Side-chain substitutions in a nanobody directed at a Fusibacter DUF302 protein

The starting design was a 116-residue nanobody that sat against a helix and neighboring strands of its target, a DUF302 domain-containing protein from Fusibacter. All structures and binding outcomes were predicted from modeled complexes, and none was measured.

Target sequence: MNVNYKIQSHKSFEDTIEDLVESLKEQQFGVLWTFDLKGKLVEKGLDYDRQYTILEVCNPKQALDVLNTNHEAGFFLPCKIIVYEDHGDIYVGMPRPTSLIGLLGDSALISAAETVESSLKTAILKSCEVFNEKDLKHQ

Starting binder sequence: QVQLVESGGGLVRTGGSLRLSCAASGSTLRIRRMKWYRQAPGLQREWIATIFSGGVIMYASSVEGRFTGSRENEETVYLYLNNLEPEDTAVYYCEVRYYNSGVPYWGQGTQVTVSS

Here is the predicted structure of the unmutated complex.
């Protein structure tokens, strides 16, 4: 059982984030907050040399629906997506909404979690897609 | 040809505020993102903020909470500098990237000087 969903991106760190923001919008998810974790660790004097950004994202209608079903769903809102570098490769990942909802034990939330998860997987996959004809000229 | 013009720099006292602007022109391509950088004398250029095409803004941790970006339109962005300190003294640069282009374009920079 995989708690997380993670895909490698073959784009640059910033192109991946740009395309993720756009694909989230197509799925009716807005980005509420971004956090430059690398920059914060370095500012605090800690040795961290890899790009790492956290995004908090939300579809307000879906959030309202899950909160109306169970107020404690708020423990997992807004949804988190990470974009990070590891050994020169870029990854996009999230904890699966269906895995998080399982921690509450509320079966009434399962269908909503599956819907959110499907939308976020679609956005993440699209953000990591590799080619159009113009990108081939860079190889 | 692409032109990128920063403005709004100047001399301000500690605790003061400025608004920088950056306007891109000269391309029919859609802008992918615009970014703010700064460079203090003797230091490397430092990333400050990225304004993505959808209006989402990422900030460097060093300025989060004090600096605010905004997008007026597709080609013009602002950077509001609040609670300025002498350490914020630098030339502030704008960078633009377009869809379907492999290279960024840079402006000439605008000087910000914060006196004690």
């Amino acid at each position: 059982m995989n708690v997380n969903y993670k895909i490698q991106s073959h784009k640059s760190f910033e192109d991946t984030i740009e395309d993720l923001v756009e694909s989230l919008k197509e799925q009716q998810f807005g980005v509420l907050w971004t956090f430059d974790l690398k920059g914060k660790l370095v500012e605090k004097g800690l040795d961290y040399d890899r790009q790492y950004t956290i995004l908090e994202v939300c579809n307000p209608k879906q959030a309202l629906d899950v909160l109306n079903t169970n107020h404690e769903a708020g423990f997992f809102l807004p949804c988190k997506i990470i974009v990070y570098e590891d050994h020169g490769d870029i990854y996009v990942g999230m904890p699966r909404p269906t895995s998080l909802i399982g921690l509450l034990g509320d079966s009434a939330l399962i269908s909503a979690a599956e819907t959110v998860e499907s939308s976020l997987k679609t956005a993440i996959l699209k953000s990591c897609e590799v080619f159009n004809e113009k990108d081939l000229k860079h190889q | 040809q692409v032109q990128l013009v920063e403005s709004g720099g100047g001399l301000v006292r500690t605790g003061g505020s400025l608004r920088l602007s950056c306007a891109a022109s000269g391309s029919t391509l859609r802008i992918r993102r615009m970014k703010w950088y700064r460079q203090a004398p003797g230091l490397q250029r430092e990333w400050i903020a990225t304004i993505f095409s959808g209006g989402v803004i990422m900030y460097a941790s060093s300025v989060e909470g004090r600096f605010t970006g905004s997008r007026e339109n597709e080609e013009t962005v602002y950077l509001y500098l609040n609670n300025l300190e002498p350490e914020d003294t630098a030339v502030y640069y704008c960078e633009v990237r377009y869809y379907n282009s492999g290279v960024p374009y840079w402006g000439q920079g605008t000087q910000v000087t914060v006196s004690s």

Numbering is sequential along each chain and follows no antibody scheme. The binder's CDR1 loop directed Arg32, Arg33 and Lys35 toward an acidic stretch of the target helix comprising Glu14, Asp15, Glu18 and Asp19. Its CDR2 loop lay across target Ile17, Val21, Val31 and Thr34, and framework Ser61 reached target Lys40 and Glu43. Each variant was made from, and compared with, the current lead, which was initially this design. Substituted residues always belong to the binder, and their contact partners to the target.

The first variant combined Phe52→Met in CDR2 with Asn100→Phe in CDR3. Phe52 had packed against target Ile17 and Glu18, whereas Asn100 had no persistent partner. Predicted binding after these substitutions was much weaker, and the starting design was kept. The variant could not be placed reliably on the target. Trading a rigid ring for a flexible chain may have loosened the packing, but neither substitution was tested alone.

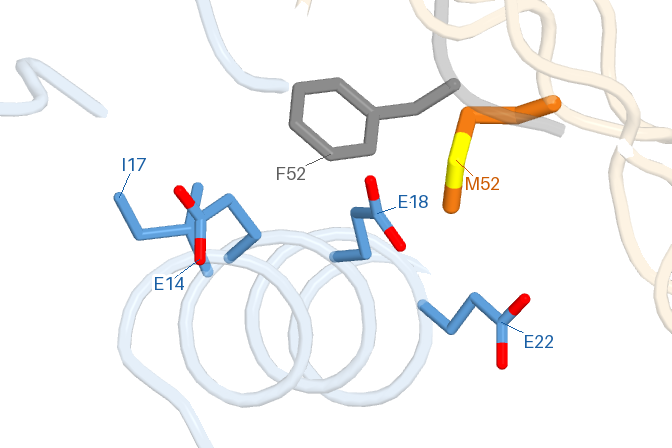
Phe52→Met near target Glu14, Ile17, Glu18 and Glu22, with the old side chain in gray, the new one in orange and target residues in blue. Here and below, any dashes link polar atoms that lie close in one sampled model; only those that persist from model to model count as bonds in the text.

Met58→Leu altered a CDR2 residue that rested on target Ile17 and Thr34. It likely made the nanobody a tighter binder, and the variant became the current lead. Leu58 gave up Ile17 but packed against Thr34, Phe35, Asp36 and Thr53. Its branched, less flexible side chain probably fitted this strand surface better.

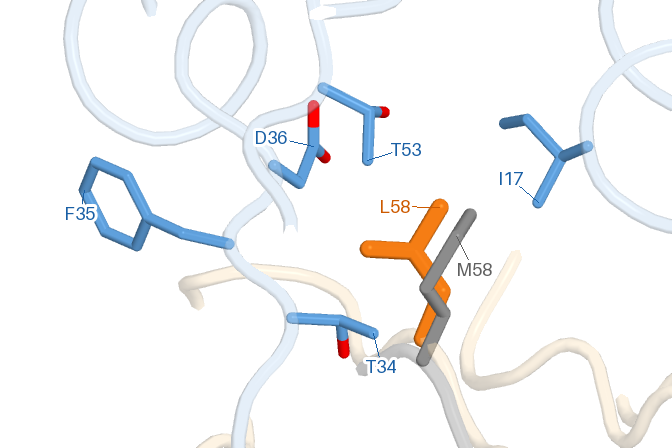
Met58→Leu with target Ile17, Thr34, Phe35, Asp36 and Thr53.

Val56→Leu lengthened a CDR2 side chain lying against target Val21 and Val31. With this substitution, the binder was expected to bind far less tightly, and valine was retained. No dependable binding position emerged. Since both residues are hydrophobic, the result suggested a site that depended on valine's compact shape.

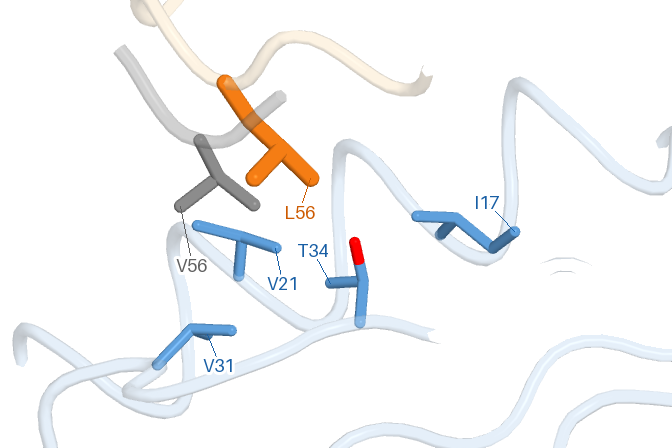
Val56→Leu with target Ile17, Val21, Val31 and Thr34.

Ile57→Val in CDR2 was paired with Pro104→Gly in CDR3. Ile57 had hydrogen-bonded to target Thr34 through the backbone, and Pro104 had no regular contact. Taken together, the substitutions appeared to favor binding in the model, and both were carried forward. Val57 kept the backbone bond and Gly104 remained unengaged, so the contacts did not explain the gain.

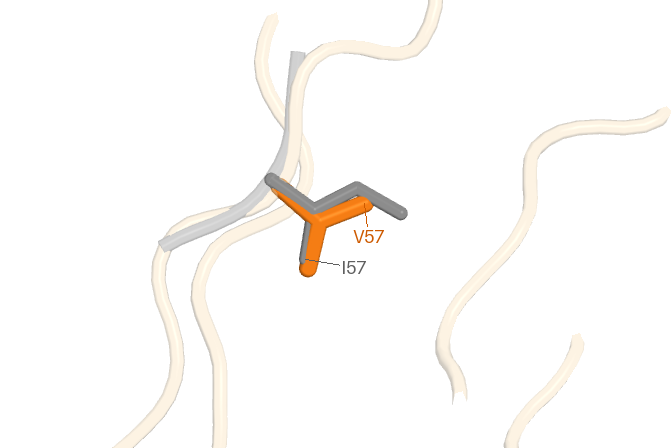
Ile57→Val, with no target residue near enough to be drawn.

Val56→Pro, Leu58→Thr and Tyr99→Asp were introduced together. Val56 had touched target Val21 and Val31, Leu58 had covered Thr34 through Asp36 and Thr53, and Tyr99 in CDR3 had hydrogen-bonded to Glu22. Computed binding was much weaker, and all three were discarded. The geometry of the complex was uncertain. Proline might have distorted CDR2, threonine offered less nonpolar surface, and aspartate added negative charge near an acidic helix, but these effects could not be separated.

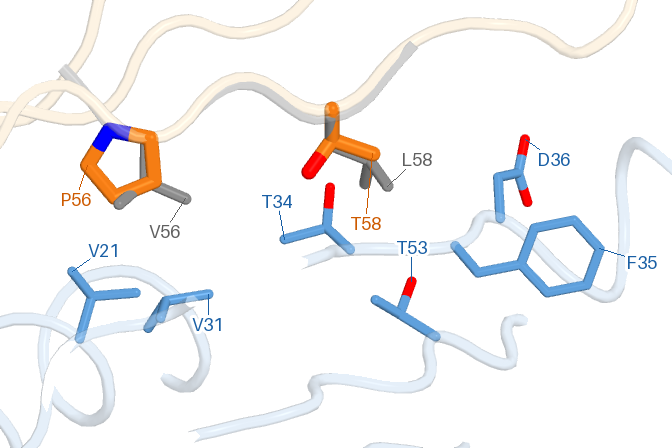
Val56→Pro and Leu58→Thr, overlaid on the earlier design's pose, with target Val21, Val31, Thr34, Phe35, Asp36 and Thr53.

Another variant carried Arg33→His, Gly54→Leu and Tyr99→Arg. Arg33 had formed salt bridges with target Glu14 and Asp15, Gly54 in CDR2 had no stable contact, and Tyr99 had bonded to Glu22. The combination likely produced a tighter binder, and it became the current lead. His33 lost the salt bridges but still touched Glu14 and made a backbone hydrogen bond to Glu18. Leu54 packed against Val21, Glu22 and Lys25, while Arg99 formed salt bridges with Asp19 and Asp135, despite lying near the positive Lys11. The binder's Arg30 and Arg32 also engaged Asp135, with Arg32 leaving Asp15. The added packing and charge pairing plausibly outweighed the losses, although this variant could not apportion the credit.

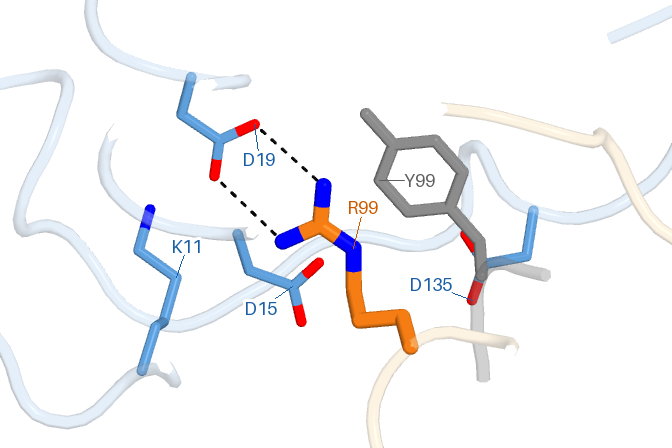
Tyr99→Arg, with the old binder overlaid on the new pose, beside target Lys11, Asp15, Asp19 and Asp135.

Phe52→Ile was combined with Tyr59→Lys, also in CDR2. Phe52 by then lay against target Glu14, Ile17 and Glu18, and Tyr59 only grazed Asp36. The resulting binder was expected to bind far less tightly, and the current lead stood. Its placement on the target was unresolved. As with methionine, removal of the ring at position 52 was a possible cause, but the accompanying substitution again left this open.

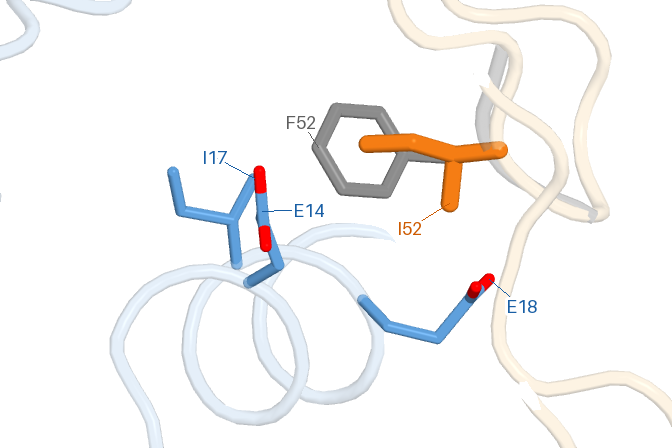
Phe52→Ile, overlaid on the earlier design's pose, with target Glu14, Ile17 and Glu18.

Leu58→Glu changed the residue packed against target Thr34, Phe35, Asp36 and Thr53. Taken on its own, it appeared to disfavor binding strongly in the model and was dropped. No credible arrangement of the complex was obtained. A carboxylate here would probably be partly buried and repelled by Asp36, costs that neither leucine nor methionine incurred.

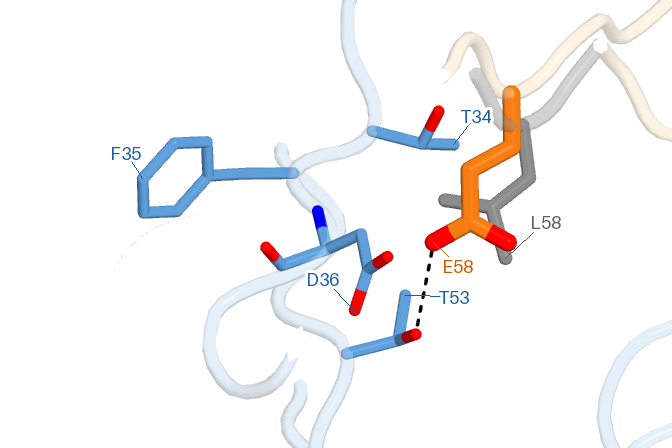
Leu58→Glu with target Thr34, Phe35, Asp36 and Thr53.

His33→Arg restored the original CDR1 residue where histidine had touched target Glu14 and bonded through the backbone to Glu18. Predicted binding after the substitution was stronger, and this variant became the current lead. Arg33 kept the backbone bond and formed salt bridges with Glu14, Asp15 and Glu18, although the binder's Phe52 no longer touched Glu14, nor its Arg99 Asp15. A long, positive side chain apparently suited this acidic cluster better than a largely neutral histidine. The earlier three-substitution gain had therefore probably come despite His33.

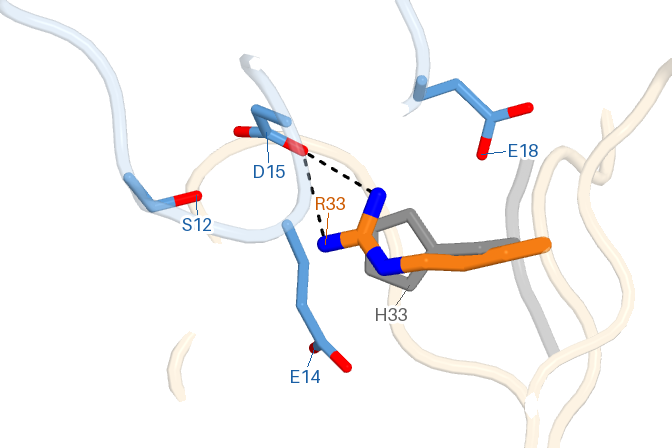
His33→Arg with target Ser12, Glu14, Asp15 and Glu18.

Leu54→Phe was tested with Asn100→Ile. Leu54 had packed against target Val21, Glu22 and Lys25, and Asn100 had by then acquired a backbone hydrogen bond to Asp15. The pair likely made the nanobody a much looser binder and was not adopted. Phe54 lay instead against Ile17, Glu18 and Val21, and Ile100 touched Phe131. The binder's Thr50 and Phe52 gained contact with Glu14, but its Arg33 lost the salt bridge to Glu18, its Ser53 the bond to Glu22, and its Val56 the packing on Val21. This pattern suggested a shifted interface, for which either substitution could have been responsible.

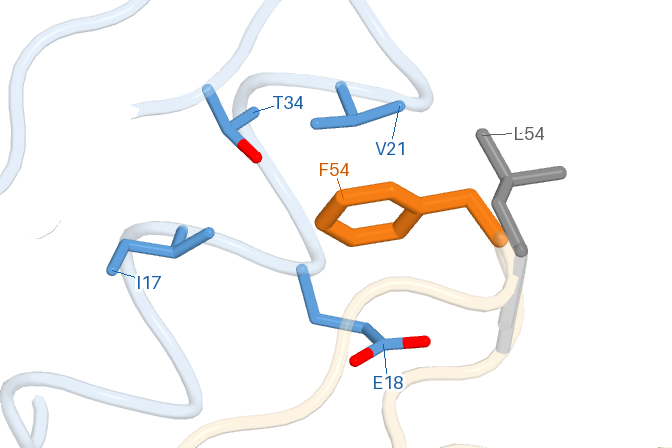
Leu54→Phe, with the old binder overlaid on the new pose, beside target Ile17, Glu18, Val21 and Thr34.

Leu54→Ile exchanged the residue spanning target Val21, Glu22 and Lys25 for its isomer. With isoleucine, the binder was expected to bind far less tightly, so leucine stayed. Ile54 touched only Val21, and the binder's Leu58 lost contact with Phe35. Branching closer to the backbone probably kept isoleucine from lying along the nonpolar stems of Glu22 and Lys25, which phenylalanine had also missed.

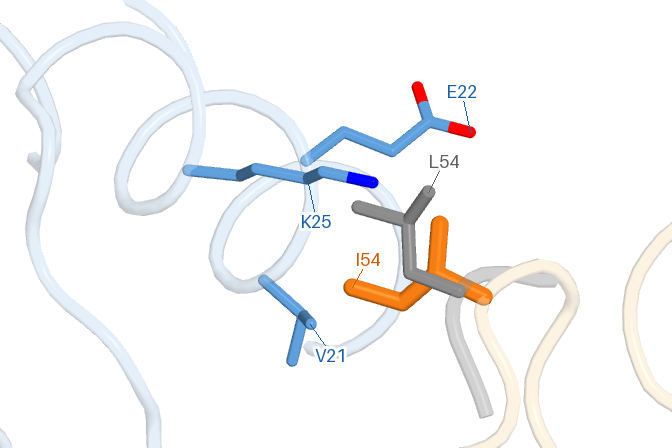
Leu54→Ile with target Val21, Glu22 and Lys25.

Thr50→Pro altered a CDR2 residue in marginal contact with target Glu14. By itself, it appeared to disfavor modeled binding strongly and was rejected. Pro50 was equally peripheral, but the binder's Arg30 and Arg32 lost their salt bridges to Glu22 and Asp135, respectively, and its Arg33 lost the backbone bond to Glu18. New contacts elsewhere, including a salt bridge from Arg32 to target Asp15, evidently did not compensate. Proline may have disturbed the backbone supporting the binding loops.

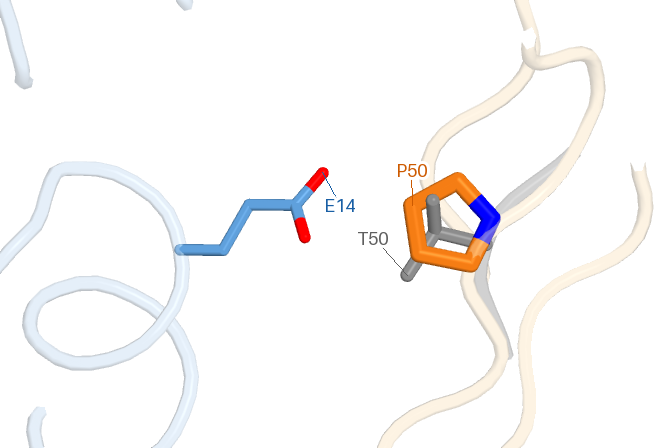
Thr50→Pro beside target Glu14.

Lys35→Arg, Val56→Met and Val57→Asn were made together. Lys35 had formed a salt bridge with target Glu14, Val56 had rested on Val21 and Val31, and Val57 had bonded through the backbone to Thr34. Predicted binding was much weaker, leaving the current lead unchanged. The model gave no trustworthy orientation for this variant. A poor fit of methionine at position 56 would agree with the leucine result, though the other substitutions may have contributed.

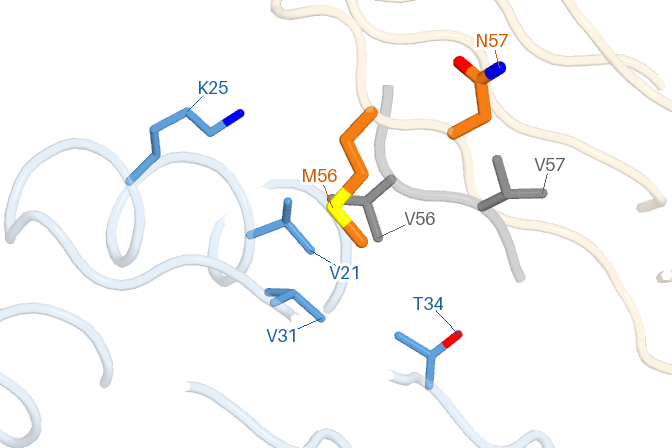
Val56→Met and Val57→Asn with target Val21, Lys25, Val31 and Thr34.

Arg33→Tyr replaced the residue that bridged target Glu14, Asp15 and Glu18. It likely made the nanobody a looser binder, and arginine was kept. Tyr33 packed against Glu14 and hydrogen-bonded to Asp15, while the binder's Arg32 and Arg99 took up salt bridges with Asp15 and Glu18, respectively. This may have limited the loss, but tyrosine, like histidine, seemed an incomplete substitute for a positive charge.

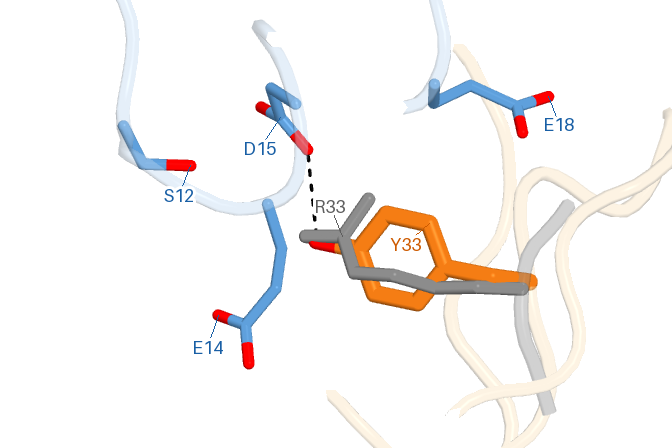
Arg33→Tyr with target Ser12, Glu14, Asp15 and Glu18.

Lys35→Ile was paired with Ser53→Asn. Lys35 had formed the salt bridge to target Glu14, and Ser53 in CDR2 had hydrogen-bonded to Glu18 and Glu22. With both substitutions, the binder was expected to bind far less tightly, and neither was retained. Where it sat on the target could not be established. Loss of the charge pair, crowding at the serine site, or both could have accounted for this.

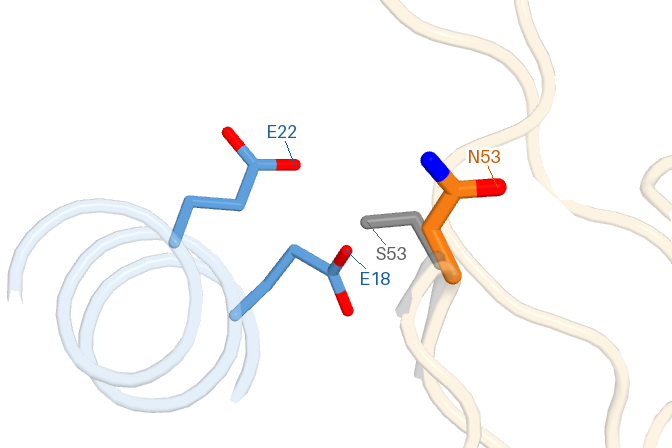
Ser53→Asn with target Glu18 and Glu22.

Leu29→Trp enlarged a CDR1 residue that lightly brushed target Asp135, Leu136 and Lys137. Taken alone, it appeared to disfavor binding in the model, and leucine remained. Trp29 made no lasting contact, suggesting that this edge of the interface offered no pocket for the larger ring.

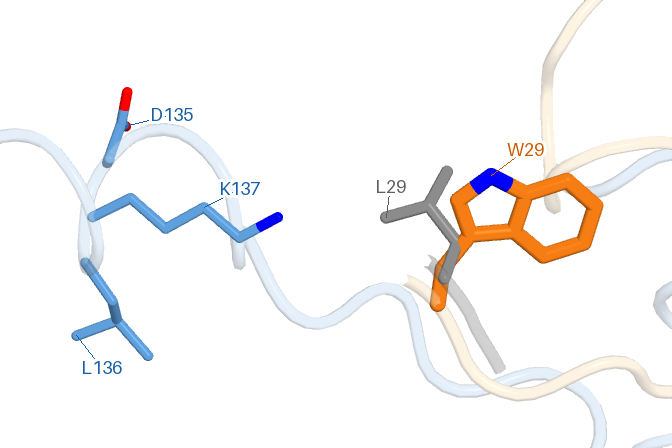
Leu29→Trp with target Asp135, Leu136 and Lys137.

Arg30→Lys in CDR1 was combined with Val57→Tyr. Arg30 had formed a salt bridge with target Glu22 and both packed against Asp135 and bonded to its backbone, while Val57 had bonded to Thr34. Computed binding was much weaker, and the current lead was kept. Tyr57 preserved its backbone bond, but Lys30 disengaged. The binder's Arg32 moved from Asp135 to Asp15, its Arg33 lost its bonds to Glu18, and its Arg99 picked up Glu22. Arginine's broader charged group may have helped anchor CDR1, although a contribution from Tyr57 could not be excluded.

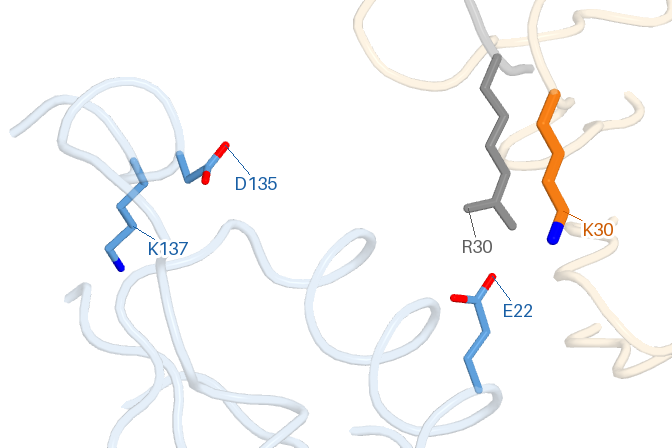
Arg30→Lys with target Glu22, Asp135 and Lys137.

The best design overall was the lead obtained by restoring Arg33. It differed from the start by Gly54→Leu, Ile57→Val, Met58→Leu, Tyr99→Arg and Pro104→Gly, and was predicted to bind far more strongly, with a confidently modeled interface.

Final binder sequence: QVQLVESGGGLVRTGGSLRLSCAASGSTLRIRRMKWYRQAPGLQREWIATIFSLGVVLYASSVEGRFTGSRENEETVYLYLNNLEPEDTAVYYCEVRYRNSGVGYWGQGTQVTVSS

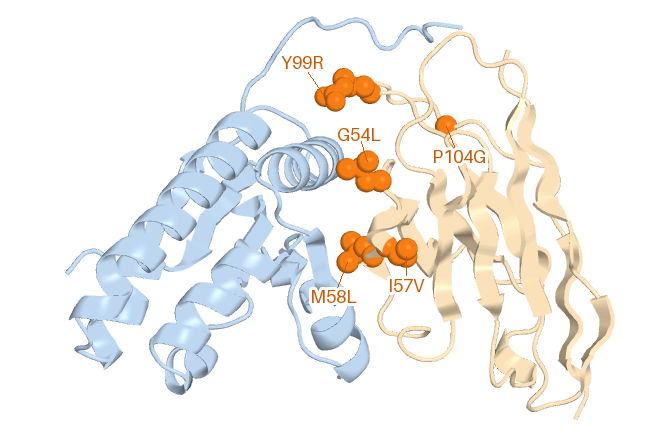
The whole final complex, with the target in pale blue, the binder in pale orange and side chains that differ from the start as orange spheres.

The predictions favored positive charge facing the target's acidic helix and Asp135. The clearest case was binder Arg33, which outperformed histidine and tyrosine against Glu14, Asp15 and Glu18. Binder Arg30, Arg32, Lys35 and Arg99 extended this network, though none was varied alone. In CDR2, the predictions favored nonpolar side chains of particular shapes: leucine at 54 along target Val21, Glu22 and Lys25, valine at 56 against Val21 and Val31, and leucine at 58 on the strand surface around Thr34. Support for binder Phe52 over target Ile17 and Ser53 beside Glu18 and Glu22 came only from combined substitutions. The changes to avoid, according to the models, were loss of charge at binder position 33, an acid at 58, proline at 50, tryptophan at 29, and even conservative exchanges at 54 and 56.